# Side-chain swaps in a nanobody against a BrnT family toxin

The target is a BrnT family toxin: MKFEWDENKRRANIRKHGVDFVDAASIFDGDVVVILDDRFEYGEARYIAFGLLRGKSIKVIVVAYTERGGNVRIISARKALKHEESFYFEQIAD

The starting nanobody, numbered sequentially along its chain: EVQLVESGGGLVQPGRSLTLSCAASGFTVSSYFMGWYRQAPGKQRELVAAILGEMTSYADSVKGRFTISRDNAKNSIYLQMNSLRPEDTALYYCAAHELDSETDYWGQGTQVTVSS

Predicted complex (target, then binder):
Amino acid sequence: MKFEWDENKRRANIRKHGVDFVDAASIFDGDVVVILDDRFEYGEARYIAFGLLRGKSIKVIVVAYTERGGNVRIISARKALKHEESFYFEQIAD
Amino acid sequence: EVQLVESGGGLVQPGRSLTLSCAASGFTVSSYFMGWYRQAPGKQRELVAAILGEMTSYADSVKGRFTISRDNAKNSIYLQMNSLRPEDTALYYCAAHELDSETDYWGQGTQVTVSS
Repeated sequence: MKFEWDENKRRANIRKHGVDFVDAASIFDGDVVVILDDRFEYGEARYIAFGLLRGKSIKVIVVAYTERGGNVRIISARKALKHEESFYFEQIAD
Repeated sequence: EVQLVESGGGLVQPGRSLTLSCAASGFTVSSYFMGWYRQAPGKQRELVAAILGEMTSYADSVKGRFTISRDNAKNSIYLQMNSLRPEDTALYYCAAHELDSETDYWGQGTQVTVSS
């Protein structure tokens, strides 16, 4: 699985959310919960992934991405809210 | 403008059932993280049940007794509450959460009281 992103967006995401896309990509090595994001016309399919980010502490993060030429293009990444975290763990326990 | 309108609350005896409804306007419920929350007096608001796409989740205290569902044609979500207990007494809220922002939408709540 290959990853790509806009470098300016990666730096902005660190400033805004404290999450580096390099680290966010690691969630795809574990158990992820993925949904299709069809709320808007994006011009391409967009997905939301929930997964575990490993580091000093393990935390659930939410990653918005698209697929381009077989690559995962990361658009944004943030820490999960409490209700999203609970939702994630409920899904992977099943 | 987004609106969530809850209904179906009331006073019921322990062991009985209620169905709560939440009618949504200004967005499509199937595209959002939708949840039922409750808040008892003096307690923090807690997530009771959630639905996102085809996936559902429940608080441990209500598993096996409560069921969340969605009707896309009516743009509504429901909470079927069976085997009600006094500790289920609370103000129940419908909420919609945007996935790519911190924006939340809340209804005004509907009171459920379980008492003899």

All structures and outcomes described here are computed predictions, and none comes from an experiment.

## CDR2 and the target helix around F87

Round 1 makes the swap S57→V in the binder's CDR2, where the serine rests against F87 and E90 on a target helix. The variant ranks lower than the starting design and is set aside. It cannot be placed reliably on the target, so its contacts are unknown. A branched, nonpolar side chain may fit poorly so close to the charged E90.

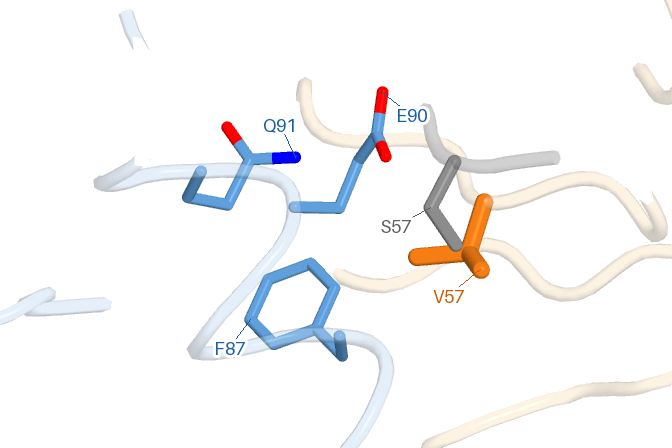
S57→V beside target F87, E90 and Q91, with the old side chain in gray, the new one in orange and target residues in blue. Throughout, dashed lines are the polar contacts of just the one model drawn; the text goes by what most predictions agree on, which may be fewer bonds.

Round 2 tries M55→L in the same loop, replacing a methionine that touches target V33, F87 and Q91. This variant is predicted to bind more tightly and becomes the best design so far. Leucine keeps F87 and Q91 and trades V33 for I35, while binder S31 loses its hydrogen bond to target D38. Less flexible than methionine, leucine may settle more readily between the target's strand and helix.

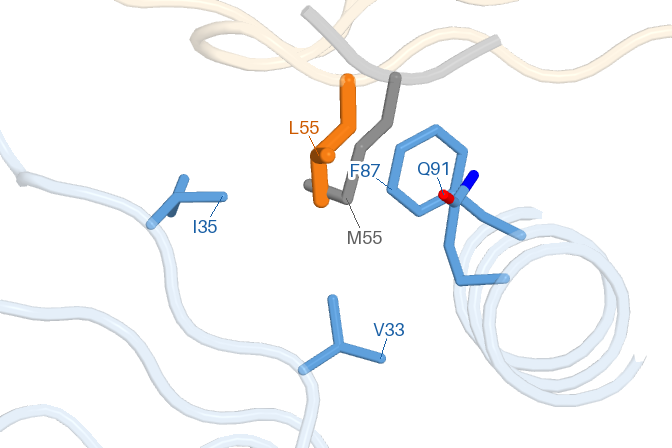
M55→L with target V33, I35, F87 and Q91.

## CDR3 and target R78, L81 and H83

In round 3, H97→L replaces a CDR3 histidine that lies against target H83. The design ranks far worse, so histidine stays. No dependable binding arrangement emerges for the variant. Leucine has neither a flat ring nor polar side-chain atoms, and either could matter next to H83.

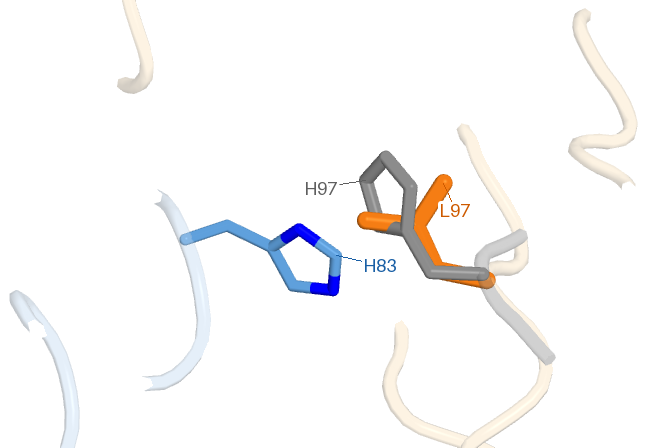
H97→L next to target H83.

Round 4 brings S101→G to CDR3, where the serine only grazes target L81. Predicted binding is far tighter, and the glycine is carried forward with L55.

Glycine itself just brushes target R78 and L81, but its neighbors change partners. Binder D100 gives up a salt bridge with target R39 and gains a backbone hydrogen bond to R78, while binder E102 loses contact with L81. In CDR1, S31 regains its hydrogen bond to target D38, and Y32 touches R39. Glycine permits backbone angles that other residues disfavor, which may let the loop lie better along the strand bearing R78.

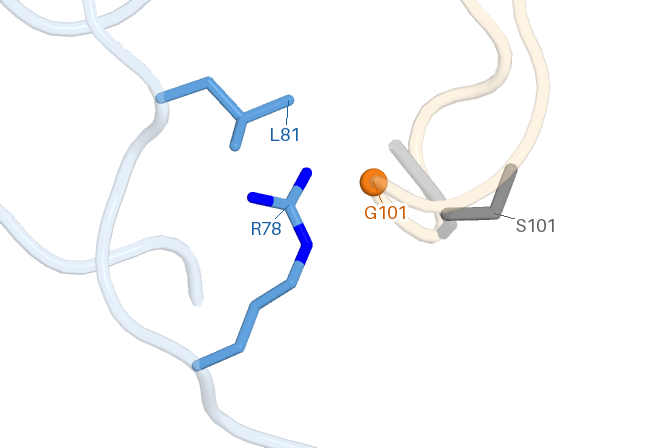
S101→G with target R78 and L81.

Round 5 applies G101→T to that glycine, with its light touch on target R78 and L81. The result ranks far lower and is dropped. Threonine finds no lasting contact. Binder D100 returns to target R39 and loses its backbone bond to R78, binder E102 exchanges a salt bridge with target K16 for contact with L81, and binder Y32 leaves R39. Much of the previous rearrangement is undone, suggesting that a side chain here changes how the loop sits.

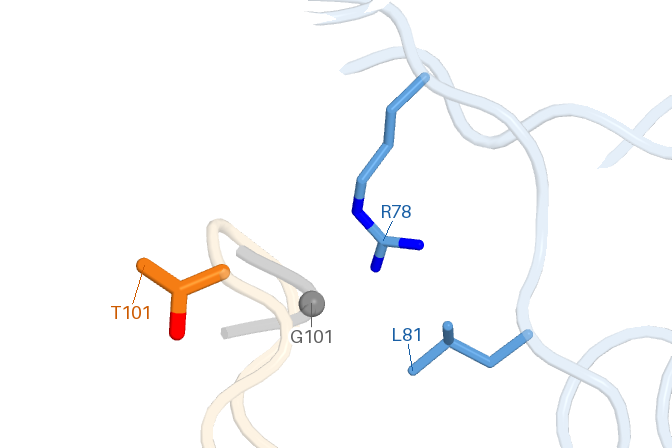
G101→T with target R78 and L81.

Round 6 tests H97→T, putting a small polar residue where the histidine meets target H83. The variant is predicted to bind far more weakly than the best design so far. Threonine still touches H83 and even hydrogen bonds to it, so the contacts do not explain the drop. The histidine ring may offer a fit that neither threonine nor leucine reproduces.

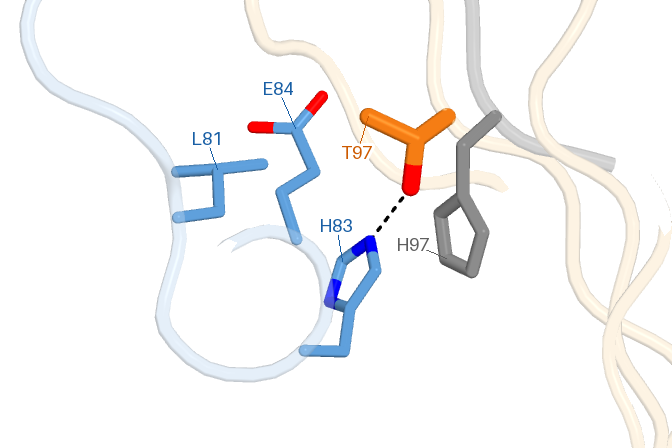
H97→T among target L81, H83 and E84.

In round 7, E102→D shortens the CDR3 glutamate that forms a salt bridge with target K16. It ranks worse, and glutamate is retained. Aspartate carries the same charge but hardly reaches the lysine, so the extra methylene of glutamate probably serves to bring the charges together.

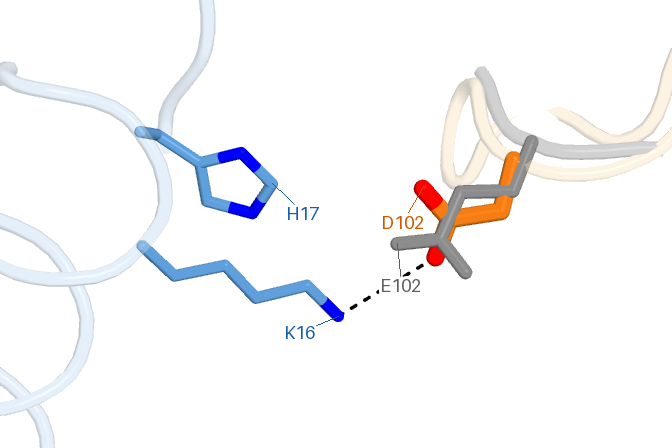
E102→D near target K16 and H17.

## CDR2 and CDR3 at either end of the helix

Round 8 introduces T56→P in CDR2, where threonine makes a backbone hydrogen bond to target Q91. The ranking is about the same, and T56 stays. The bond survives, plausibly because it uses the backbone carbonyl, which proline also has. Elsewhere, binder D60 comes near the like-charged target E90 and binder Y32 loses touch with target R39, with little net effect.

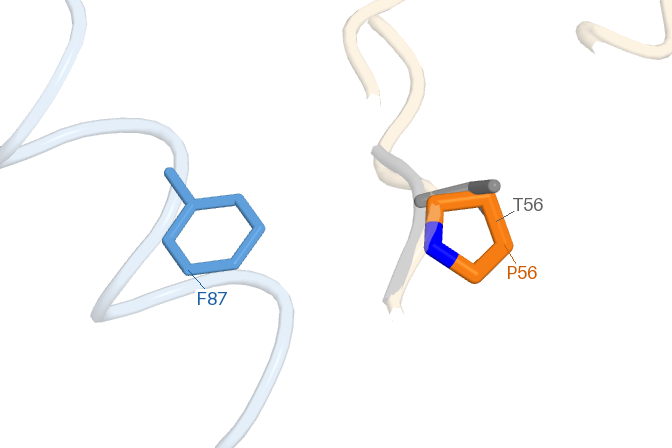
T56→P with target F87.

Round 9 places an aromatic ring in CDR3 with G101→Y, where glycine skims target R78 and L81. This design ranks far below the best design so far. Tyrosine makes no stable contact, and both the backbone bond from binder D100 to target R78 and the salt bridge from binder E102 to target K16 disappear. As with threonine, the cost seems to fall on the neighbors.

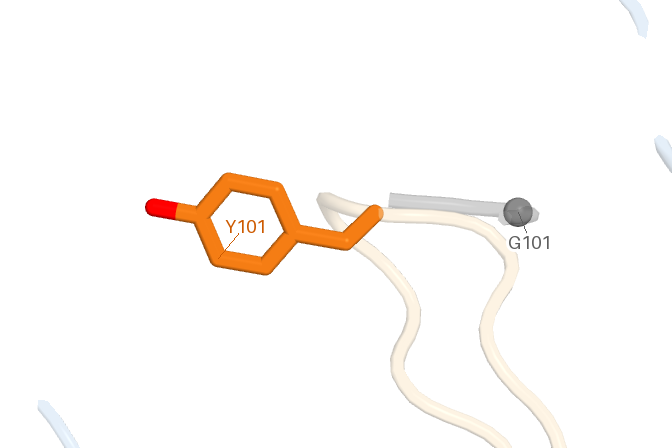
G101→Y, with the previous binder superimposed on the new pose.

Round 10 makes the swap Y58→K at a CDR2 tyrosine in marginal contact with target E90. Predicted binding is essentially unchanged, and the swap is not kept. Lysine could in principle pair with E90, but it remains just as peripheral and forms no salt bridge. Binder D60 again approaches E90, and binder Y32 leaves target R39. An opposite charge apparently adds little at this distance.

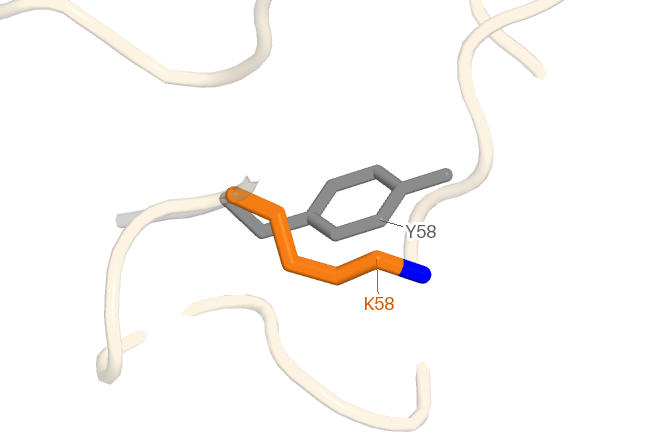
Y58→K in the binder's CDR2.

Round 11 repeats H97→L against target H83, now with G101 in the loop. Once more it ranks far worse and is discarded, with no trustworthy placement on the target. The preference for histidine thus holds with either serine or glycine at binder position 101.

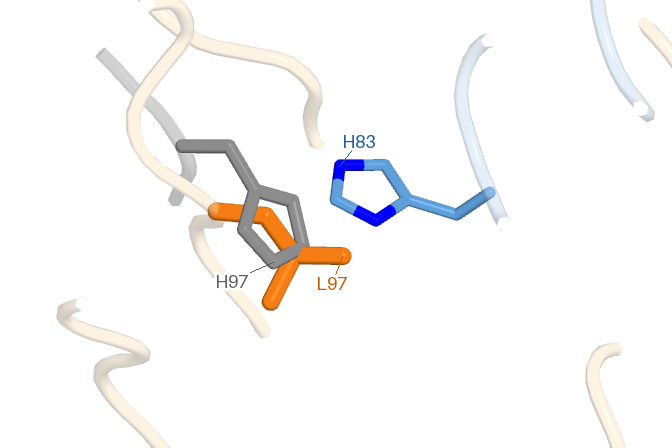
H97→L and the neighboring target H83.

## CDR2 and the target strand around I35

In round 12, L55→V shortens the leucine that contacts target I35, F87 and Q91. The variant is expected to bind far more weakly, so leucine remains. Valine touches the same residues, which leaves the loss unexplained by contacts alone. Its shorter side chain, branched close to the backbone, may fill the space less snugly.

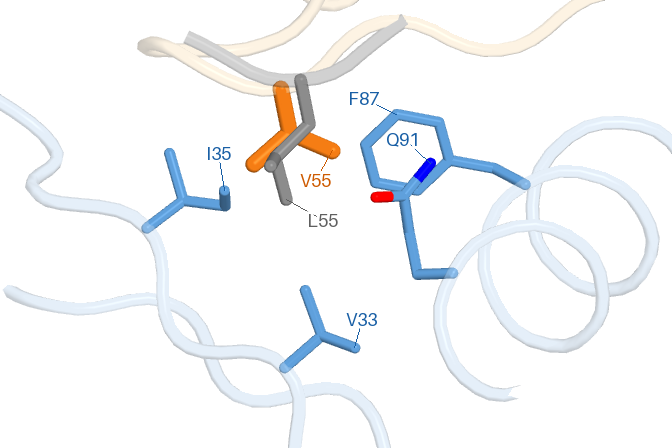
L55→V with target V33, I35, F87 and Q91.

Round 13 combines G53→A/E98→S. The CDR2 glycine lightly touches target I35, and the CDR3 glutamate has only a glancing contact with target R39. The pair ranks higher and becomes the best design so far.

Alanine now sits against I35, whereas serine has no persistent target contact. Binder Y32 and F33 lose their contacts with target R39 and E84, respectively. A methyl group meeting a hydrophobic side chain is a plausible benefit, but neither swap is tested alone, so the credit belongs to the pair.

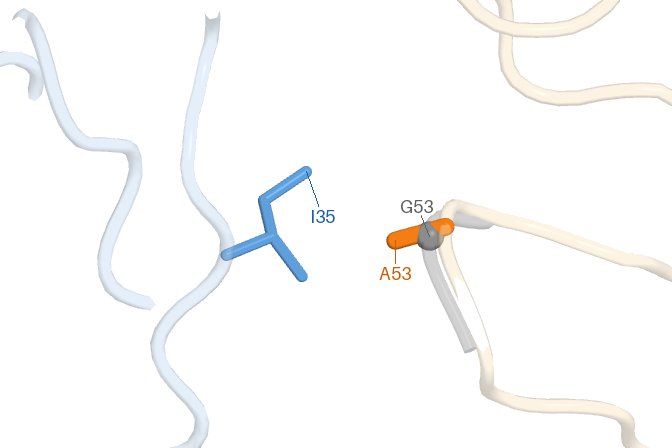
G53→A beside target I35.

Round 14 enlarges the alanine resting on target I35 with A53→L. The design ranks far lower, and alanine is kept. Leucine touches target L36 as well as I35, so wider contact is no guarantee of a better design. Its bulk may keep the rest of CDR2 from seating well, although the contacts do not show this directly.

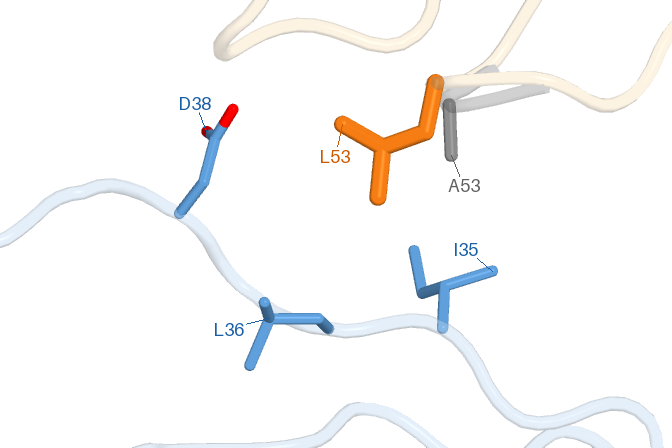
A53→L with target I35, L36 and D38.

## The surfaces around target R78 and F50

Round 15 tries G101→L, placing a hydrophobic side chain where glycine makes faint contact with target R78 and L81. Binding is predicted to be far weaker than for the best design so far. Leucine does nestle against both residues, but binder D100 loses its backbone hydrogen bond to R78. The added packing apparently cannot make up for the altered loop geometry.

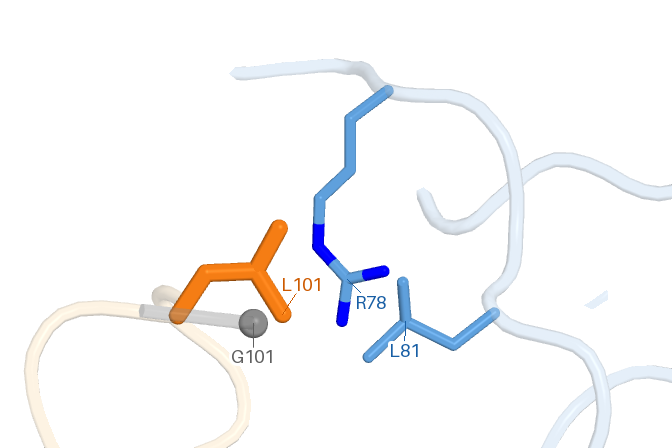
G101→L with target R78 and L81.

Round 16 pairs L99→I/G101→Y in CDR3. The leucine makes a backbone hydrogen bond to target R78, and the glycine brushes R78 and L81. Together the swaps rank far worse, and neither is adopted.

Isoleucine preserves the backbone bond and touches target I48. Tyrosine now contacts target H17, R78 and L81 and hydrogen bonds to R78, yet binder D100 again loses its own backbone bond. Given round 9, tyrosine could well account for the drop, while the effect of isoleucine alone is unknown.

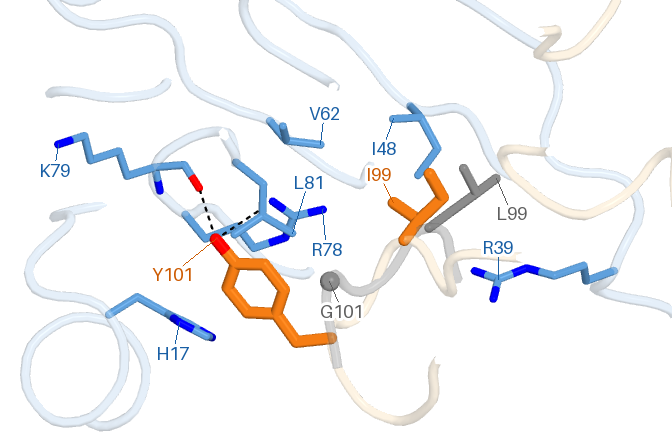
L99→I/G101→Y with target H17, R39, I48, V62, R78, K79 and L81.

Round 17 changes CDR2 with L52→D/Y58→L. The leucine lies against target I35, F50 and F87, while the tyrosine scarcely reaches target E90. The variant ranks far below the best design so far, and its modelled complex is too uncertain to read contacts from. Putting a charge into a hydrophobic patch is the likelier cause, since aspartate would shed water without gaining a partner, but the two swaps cannot be separated here.

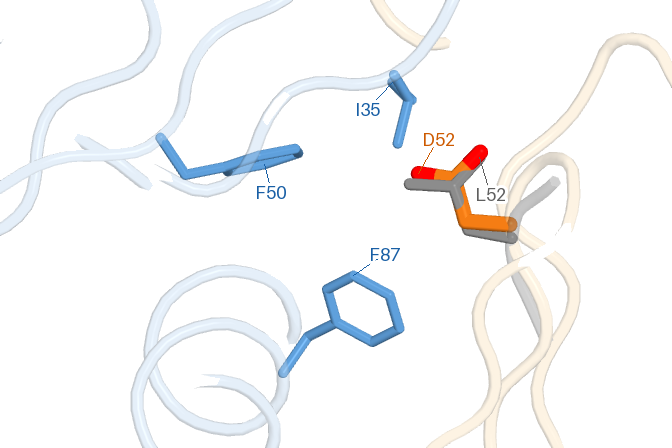
L52→D with target I35, F50 and F87.

In round 18, G101→E puts a negative charge where glycine grazes target L81 and the positively charged R78. It is predicted to bind far more weakly, and glycine stays. Glutamate finds no steady partner, binder D100 loses its backbone bond to R78, and binder E102 loses its salt bridge with target K16. Polar, hydrophobic, aromatic and acidic residues all trail glycine here, which points to a backbone or space constraint.

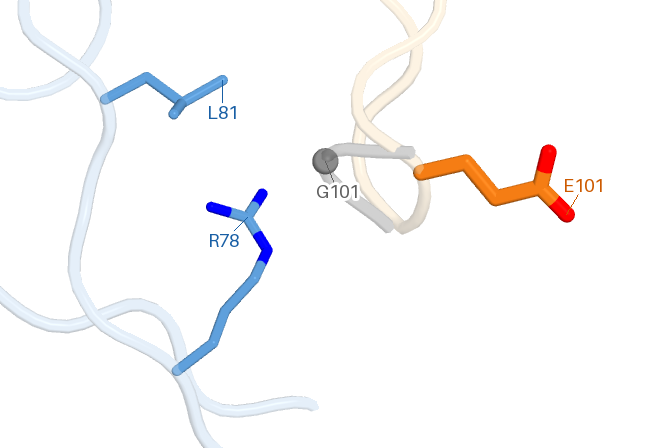
G101→E with target R78 and L81.

## The whole interface

The best design overall carries G53→A/M55→L/E98→S/S101→G. It ranks far higher than the start, and its interface is predicted with confidence.

Its sequence is: EVQLVESGGGLVQPGRSLTLSCAASGFTVSSYFMGWYRQAPGKQRELVAAILAELTSYADSVKGRFTISRDNAKNSIYLQMNSLRPEDTALYYCAAHSLDGETDYWGQGTQVTVSS

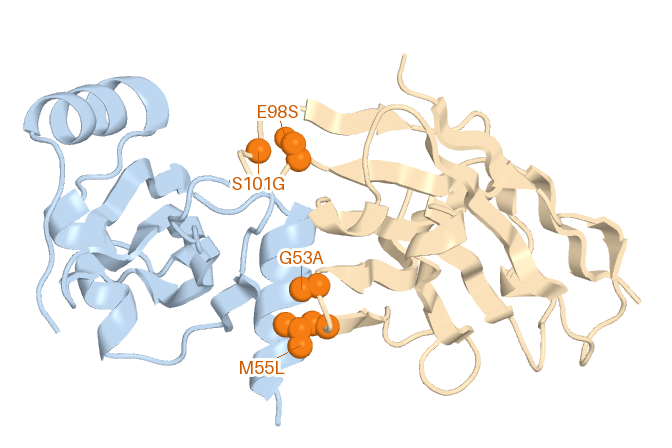
The final complex, with the target in pale blue, the binder in pale orange and side chains that differ from the start as orange spheres.

Against the target's hydrophobic patch of I35, F50 and F87, the predictions favor nonpolar CDR2 residues of well-matched size: leucine at 52 and 55, and a small residue such as alanine at 53, tested only together with S98. Along the target helix, binder F33, L47 and H97 meet H83, S57 lies against F87 and E90, and framework K63 pairs with E90. Binder positions 56 and 58 tolerate proline and lysine, respectively, without gain.

In CDR3, the predictions favor backbone hydrogen bonds from L99 and D100 to target R78, glycine at 101, and a glutamate at 102 long enough to reach target K16. They disfavor every side chain tried at 101, leucine or threonine in place of H97, valine at 55 or 57, leucine's bulk at 53 and, probably, a negative charge at 52.